Scientist: The target is dihydrofolate reductase from Mucoromycotina: MKPYTLIVAATKTYGIGINGGLPWRLPKDMAFFKHVTTLIPKTSPQHLQNVVIMGRVTWESIPAKFRPLEGRFNIVISRNLDYDLQGAPNTILVDSLEKAVALVDPERHGRVFVIGGAHMYQLAMAETHCSHILLTSIDSDVECDTFFPAINDTDFRVATHQELEAYVEQVVPQGVQLHKDIGYEFLLYIRQ

The starting design is a 63-residue minibinder: DEEFDELIERLLDEAEAEIAEEIAAAEEAGDTEAYEDLLRAYRGLYMLNISIYDGIVNEMERQ

Modelled complex:
């Protein structure tokens, strides 16, 4: 059974969006996402390619010229199997998270990330396949209408900073960071 | 550094302006379904910003 990691930026009340978008642009979080979702651990075969799994709405939120996410195998989930991916390379459509996970081939694929949206996070976190959650915790009072599911501390523990840096194989700023008065912190949760 | 971050912010602003033009064009054409779909699709701008950043950096690295 292949584990996967959720990756998300959310407020301390688990808000991930509001009508018209998020008020936060965090360049270091954008860089972190790219690094983590493309990283092949040094102990793994370097020919592997990571997988990103997303719902159809998240796929559509990526402008056509910037999708699929380069260097990663993209899996789009839609109940409509006639949904047109418009010839996107290195991309496949399936109708469930279970089928998406079944497509992961250990001879071709490394780590597996679920990258949104809210419904996909809810389905994915409920499964024991969800071994890790990478959370960029944002200290913002902005009112949100879309949420990441609350992380249950009986199911997950907060990893040490050393565990986080080992997982992503790079130096990660420890503690609360500031960008244009917005506080944020990189966190890793591990299923226990 | 700070100069790189400001370049990224400018390019993100330009990409958002292009999206706003797409929304306005759908509204002007009276294509209510496209208009509403565009508004719904871009509500969670997190992946919009992520993907634009990703594309910009990939292009810079090719040059």
């Amino acid at each position: 059974m292949k584990p996967y990691t959720l990756i998300v930026a959310a407020t301390k009340t688990y808000g991930i969006g509001i009508n018209g978008g998020l008020p936060w642009r965090l360049p270091k979080d954008m860089a972190f996402f790219k690094h983590v979702t493309t990283l092949i651990p040094k102990t793994s075969p370097q020919h592997l390619q990571n997988v990103v799994i997303m719902g159809r709405v998240t796929w559509e939120s990526i402008p056509a010229k910037f999708r699929p996410l380069e260097g990663r195998f993209n899996i789009v989930i839609s109940r409509n199997l006639d949904y047109d991916l418009q010839g996107a390379p290195n991309t496949i459509l399936v109708d469930s998270l279970e089928k998406a996970v079944a497509l992961v081939d250990p001879e071709r694929h490394g780590r597996v990330f679920v990258i949104g949206g809210a419904h996909m996070y809810q389905l994915a976190m409920a499964e024991t396949h969800c071994s890790h959650i990478l959370l960029t915790s944002i200290d913002s009072d902005v009112e949100c209408d879309t949420f990441f599911p609350a992380i249950n501390d009986t199911d997950f523990r907060v990893a040490t900073h050393q565990e986080l840096e080992a997982y992503v194989e790079q130096v990660v700023p420890q503690g609360v960071q500031l960008h244009k008065d917005i506080g944020y912190e990189f966190l890793l949760y591990i299923r226990q | 550094d700070e100069e790189f971050d400001e370049l990224i912010e400018r390019l993100l602003d330009e990409a958002e302006a292009e999206i706003a033009e797409e929304i306005a064009a759908a509204e002007e054409a009276g294509d209510t379904e496209a208009y509403e779909d565009l508004l719904r699709a871009y509500r969670g701008l997190y992946m919009l910003n992520i993907s634009i950043y990703d594309g910009i950096v990939n292009e810079m690295e090719r040059q």

Where do they meet?

Colleague: The binder's third helix lies against target Met30, Phe33 and Ile62, with polar contacts to Asp29, Lys34, Glu70 and Arg72. Its first helix offers acidic side chains to target Arg25. All structures and binding changes here are computed predictions, not measurements.

Scientist: The first step puts aspartate in place of Glu18, which pairs with target Lys65, and methionine in place of Leu45, a loop residue against target Gly21. How is binding affected?

Colleague: Predicted strength is essentially unaffected, so the start remains our baseline. The shorter aspartate loses the salt bridge, while methionine keeps the loop's contact.

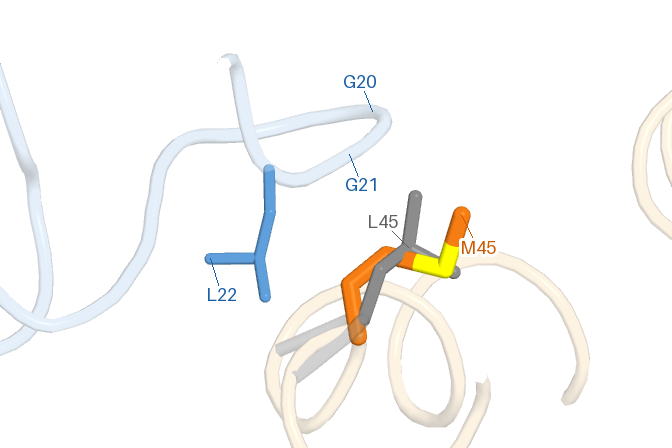
Methionine in place of Leu45 near target Gly20, Gly21 and Leu22, with the old side chain gray, the new orange and target residues blue. The close-ups each come from a single predicted structure, whose polar contacts are dashed; a bond that most other predictions lack is treated as absent in the text.

Scientist: Binder Glu9 pairs with target Arg25, while binder Tyr46 touches target Ala9 and hydrogen-bonds to Asp29. With tyrosine in place of Glu9 and isoleucine in place of Tyr46, is binding tightened or loosened?

Colleague: Greatly loosened, by the look of the prediction. No reliable bound arrangement emerges. Losing either polar contact could be responsible.

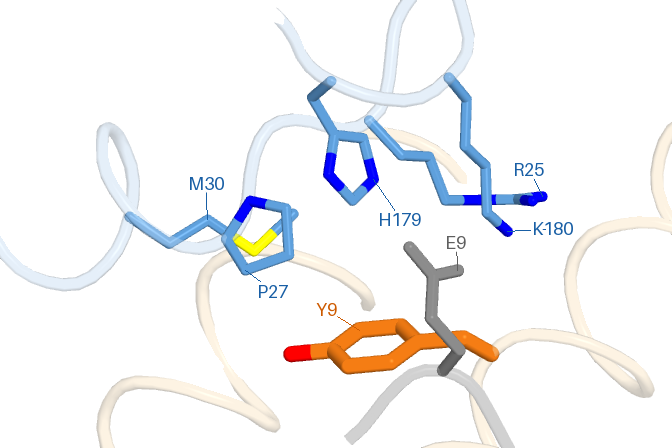
Tyrosine in place of Glu9, near target Arg25, Pro27 and Lys180.

Scientist: In the second helix, what follows from lysine in place of Arg43, whose backbone bonds to that of target Gly21?

Colleague: Little; modelled binding is about unchanged. Lysine only grazes target Asn19, Gly20 and Gly21, though contacts gained elsewhere may compensate.

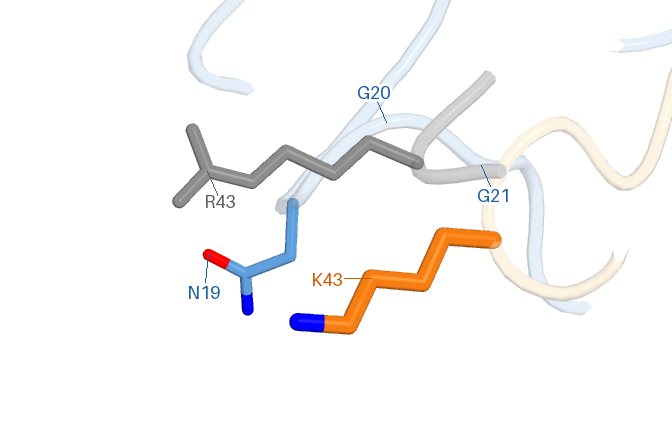
Lysine in place of Arg43, near target Asn19, Gly20 and Gly21.

Scientist: Is binding better with serine in place of Tyr42, which has no lasting target contact, and histidine in place of Asn58, which hydrogen-bonds to target Lys34 and Glu70?

Colleague: No, it is predicted to be worse. Histidine touches Glu70 but makes neither bond, and binder Arg62 loses its salt bridge there. That may explain it, though serine could contribute.

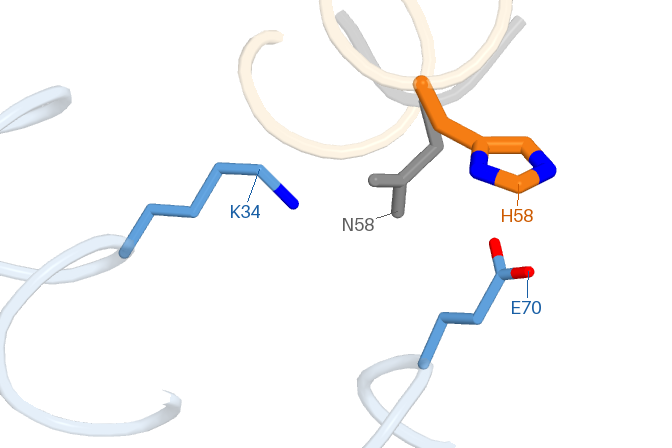
Histidine in place of Asn58, near target Lys34 and Glu70.

Scientist: Would the binder hold more firmly with lysine in place of Glu9, target Arg25's partner, and methionine in place of Val57, which rests on target Lys34?

Colleague: No, less firmly, the model suggests. Methionine keeps its contact, but lysine loses the salt bridge and sits near target Lys180, so repulsion may play a part.

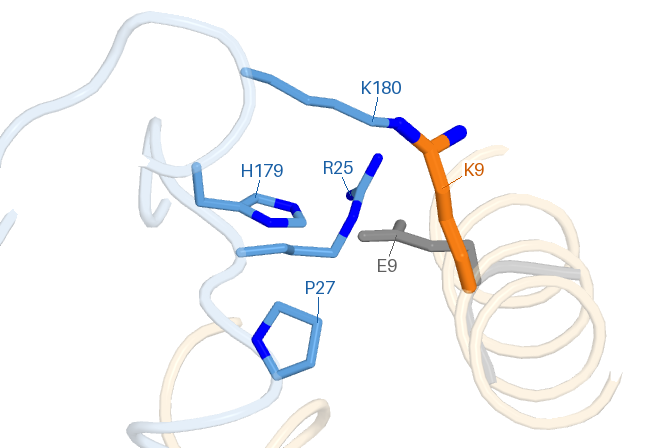
Lysine in place of Glu9, near target Arg25 and Lys180.

Scientist: Binder Met47 nestles among target Phe33, Thr58, Ile62 and Ile115. Does valine in its place improve recognition?

Colleague: No; predicted recognition is much the same. Valine reaches only Thr58 and Ile62, a loss perhaps offset by new contacts elsewhere.

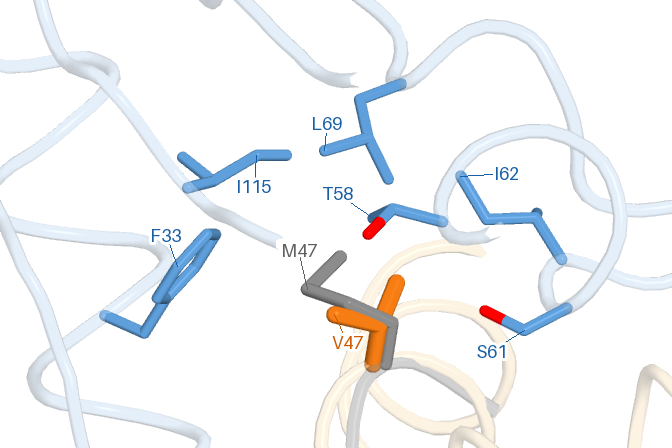
Valine in place of Met47, near target Phe33, Thr58, Ile62 and Ile115.

Scientist: What is the impact of valine in place of Asn58, the hydrogen-bond partner of target Lys34 and Glu70?

Colleague: Computed binding strength decreases. Valine still touches Glu70, but its side chain cannot hydrogen-bond, which suggests those bonds matter.

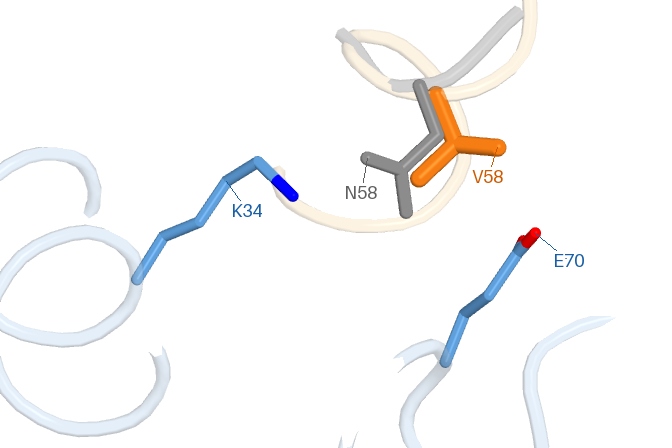
Valine in place of Asn58, near target Lys34 and Glu70.

Scientist: Does leucine in place of Asp13, another partner of target Arg25, tighten or loosen binding?

Colleague: Seemingly neither, in the model. Leucine lies against Arg25, which loses its salt bridges to binder positions 9 and 13. Nonpolar contact and new bonds elsewhere may make up the difference.

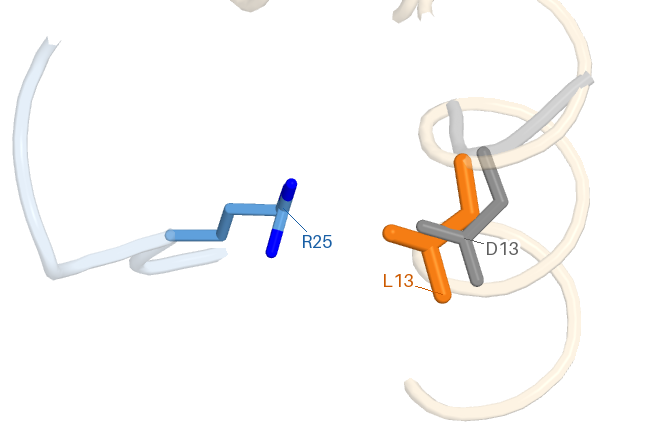
Leucine in place of Asp13, beside target Arg25.

Scientist: What consequence does glycine in place of Leu45, the loop residue against target Gly21, have?

Colleague: Predicted binding becomes stronger, and this becomes the baseline. Gly45 makes a backbone hydrogen bond with target Gly20. Shedding the side chain probably lets the loop approach more closely.

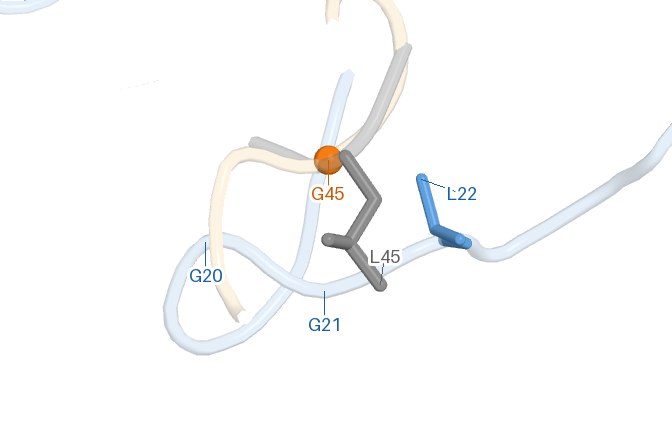
Glycine in place of Leu45, near target Gly20, Gly21 and Leu22.

Scientist: Does it bind better with methionine in place of Gly45, now bonded to target Gly20?

Colleague: No, worse, by prediction. Methionine touches target Ser61 instead, and contacts with target Lys65 and Pro63 disappear elsewhere. Like leucine, it seems too bulky for the backbone bond, so glycine stays.

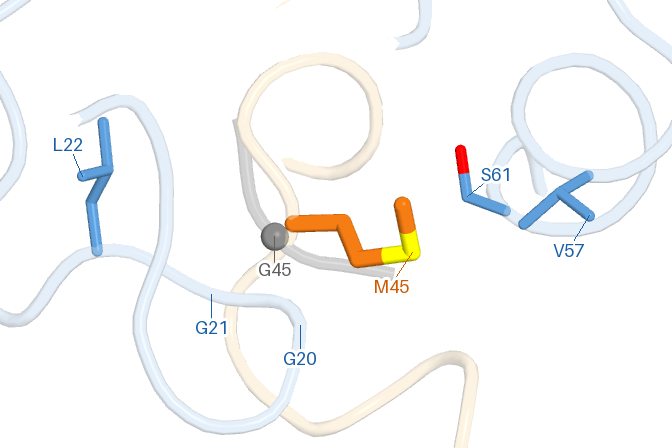
Methionine in place of Gly45, near target Gly20, Gly21 and Ser61.

Scientist: Binder Leu12 touches target Arg25 and Met30, and binder Leu48 touches target Pro63. Would methionine in place of Leu12 and proline in place of Leu48 give a firmer hold?

Colleague: No, the expected hold is about as firm as before. Methionine keeps both contacts, and proline shifts to target Ser61. Proline may be tolerated because it sits in the helix's first turn.

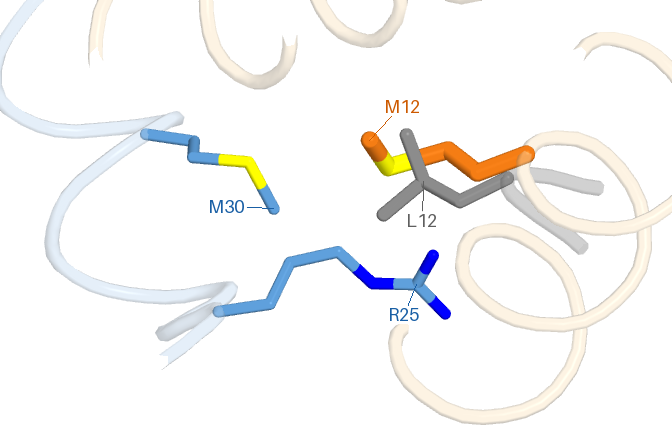
Methionine in place of Leu12, near target Arg25 and Met30.

Scientist: Binder Asp54 touches target Lys34 and pairs with Arg72. Does proline in its place improve recognition?

Colleague: No, predicted recognition worsens sharply, and the binder can no longer be placed with confidence. Proline removes the charge and, this far along, probably disrupts the third helix.

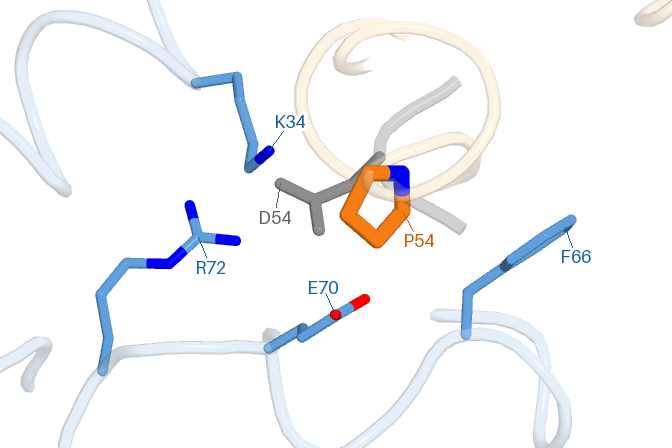
Proline in place of Asp54, near target Lys34 and Arg72.

Scientist: How does tryptophan in place of Asn58, with its bonds to target Lys34 and Glu70, affect binding?

Colleague: Modelled strength decreases. The ring touches both residues and target Gly71, but the extra surface apparently cannot replace the hydrogen bonds.

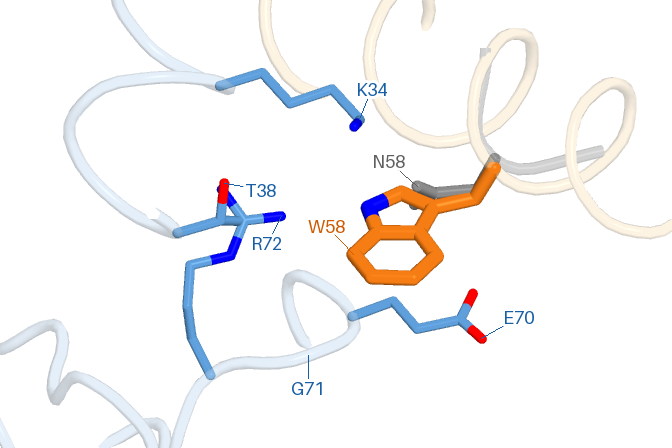
Tryptophan in place of Asn58, near target Lys34, Glu70 and Gly71.

Scientist: Take arginine in place of that same Asn58, plus tyrosine in place of Glu22, which pairs with target Lys65 in this baseline. Tightened or loosened?

Colleague: Much loosened, going by the prediction. Arginine forms a salt bridge with target Glu70 but loses asparagine's two-sided bonding, and tyrosine finds no stable partner. Both losses may count.

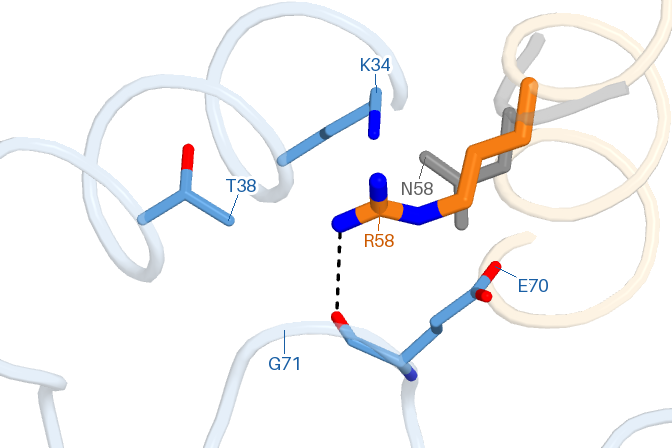
Arginine in place of Asn58, near target Lys34 and Glu70.

Scientist: What comes of histidine in place of Tyr46, which contacts target Ala9 and Asp29, with methionine in place of Leu48, against target Pro63?

Colleague: Computed binding becomes stronger, and both substitutions join the baseline. Histidine keeps the Asp29 hydrogen bond and touches target Leu22, while methionine stays on Pro63. Binder Ala41 also gains a backbone bond to target Glu60. A smaller ring and a more flexible side chain may seat the binder better, though their contributions can't be separated.

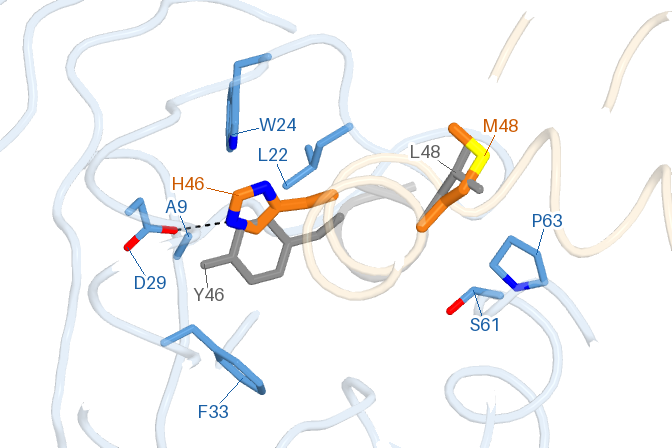
Histidine in place of Tyr46 and methionine in place of Leu48, near target Ala9, Leu22, Asp29 and Pro63.

Scientist: Is binding better with alanine in place of Ser51, against target Ile62, and phenylalanine in place of Ile52, against target Phe66?

Colleague: No, it is expected to be worse. Both contacts persist and phenylalanine also reaches target Pro63, so the contacts don't explain the decline.

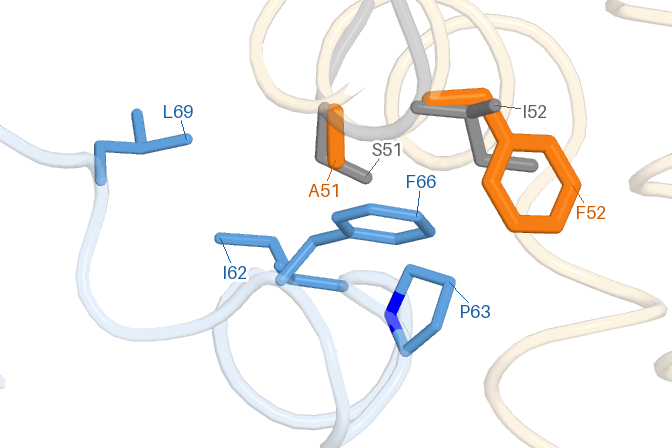
Alanine in place of Ser51 and phenylalanine in place of Ile52, near target Ile62, Pro63 and Phe66.

Scientist: Would it hold more firmly with methionine in place of Ile19, which touches target Pro63, and glutamate in place of Asp37, which pairs with target Arg67?

Colleague: Yes, more firmly in the model, and both are kept. Those contacts remain, and glutamate adds a hydrogen bond to target Gln86, plausibly through its longer reach. Binder Ile52 gains contact with Pro63, while binder His46 leaves target Leu22. Either substitution could drive the gain.

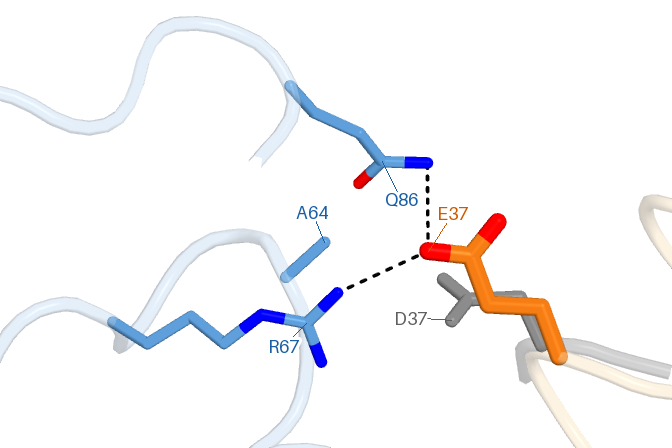
Glutamate in place of Asp37, near target Ala64, Arg67 and Gln86.

Scientist: Which design comes out best overall?

Colleague: This one, predicted to bind far better than the start and with a confidently modelled interface, carries Met19, Glu37, Gly45, His46 and Met48: DEEFDELIERLLDEAEAEMAEEIAAAEEAGDTEAYEELLRAYRGGHMMNISIYDGIVNEMERQ

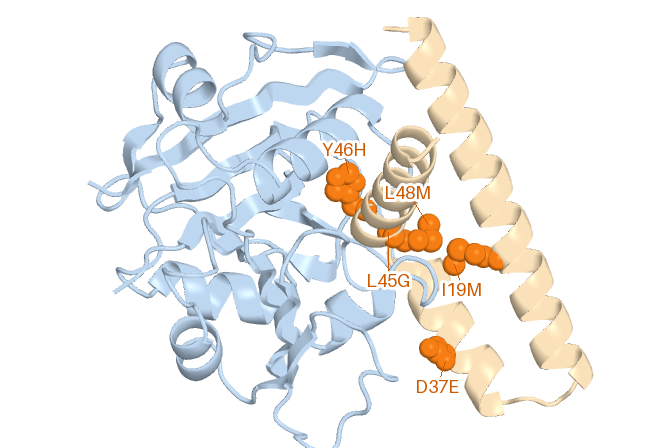
The final complex, with the target pale blue, the binder pale orange and side chains that differ from the start as orange spheres.

Scientist: So what does this target want from a binder?

Colleague: The predictions favor an intact third helix with a nonpolar face. Binder Met47 and Ile50 meet target Phe33, binder Ile50 and Tyr53 cover target Met30, and binder Met48 and Ile52 join Met19 around target Pro63. Position 47 also tolerates valine.

Around that face, they favor precise polar contacts. The clearest cases are glycine at binder position 45, near target Gly20, although its backbone bond is absent from the final model, and asparagine at 58, bridging target Lys34 and Glu70. Less firmly established are a hydrogen-bonding ring at 46 for target Asp29, and acids at 9, 37 and 54 for target Arg25, Arg67 and Arg72, respectively.

They argue against bulk at 45, proline at 54 and trading the hydrogen bonds at 58 for packing. Paired substitutions also cast doubt on positive charge at 9, tyrosine at 9 with isoleucine at 46, and alanine at 51 with phenylalanine at 52.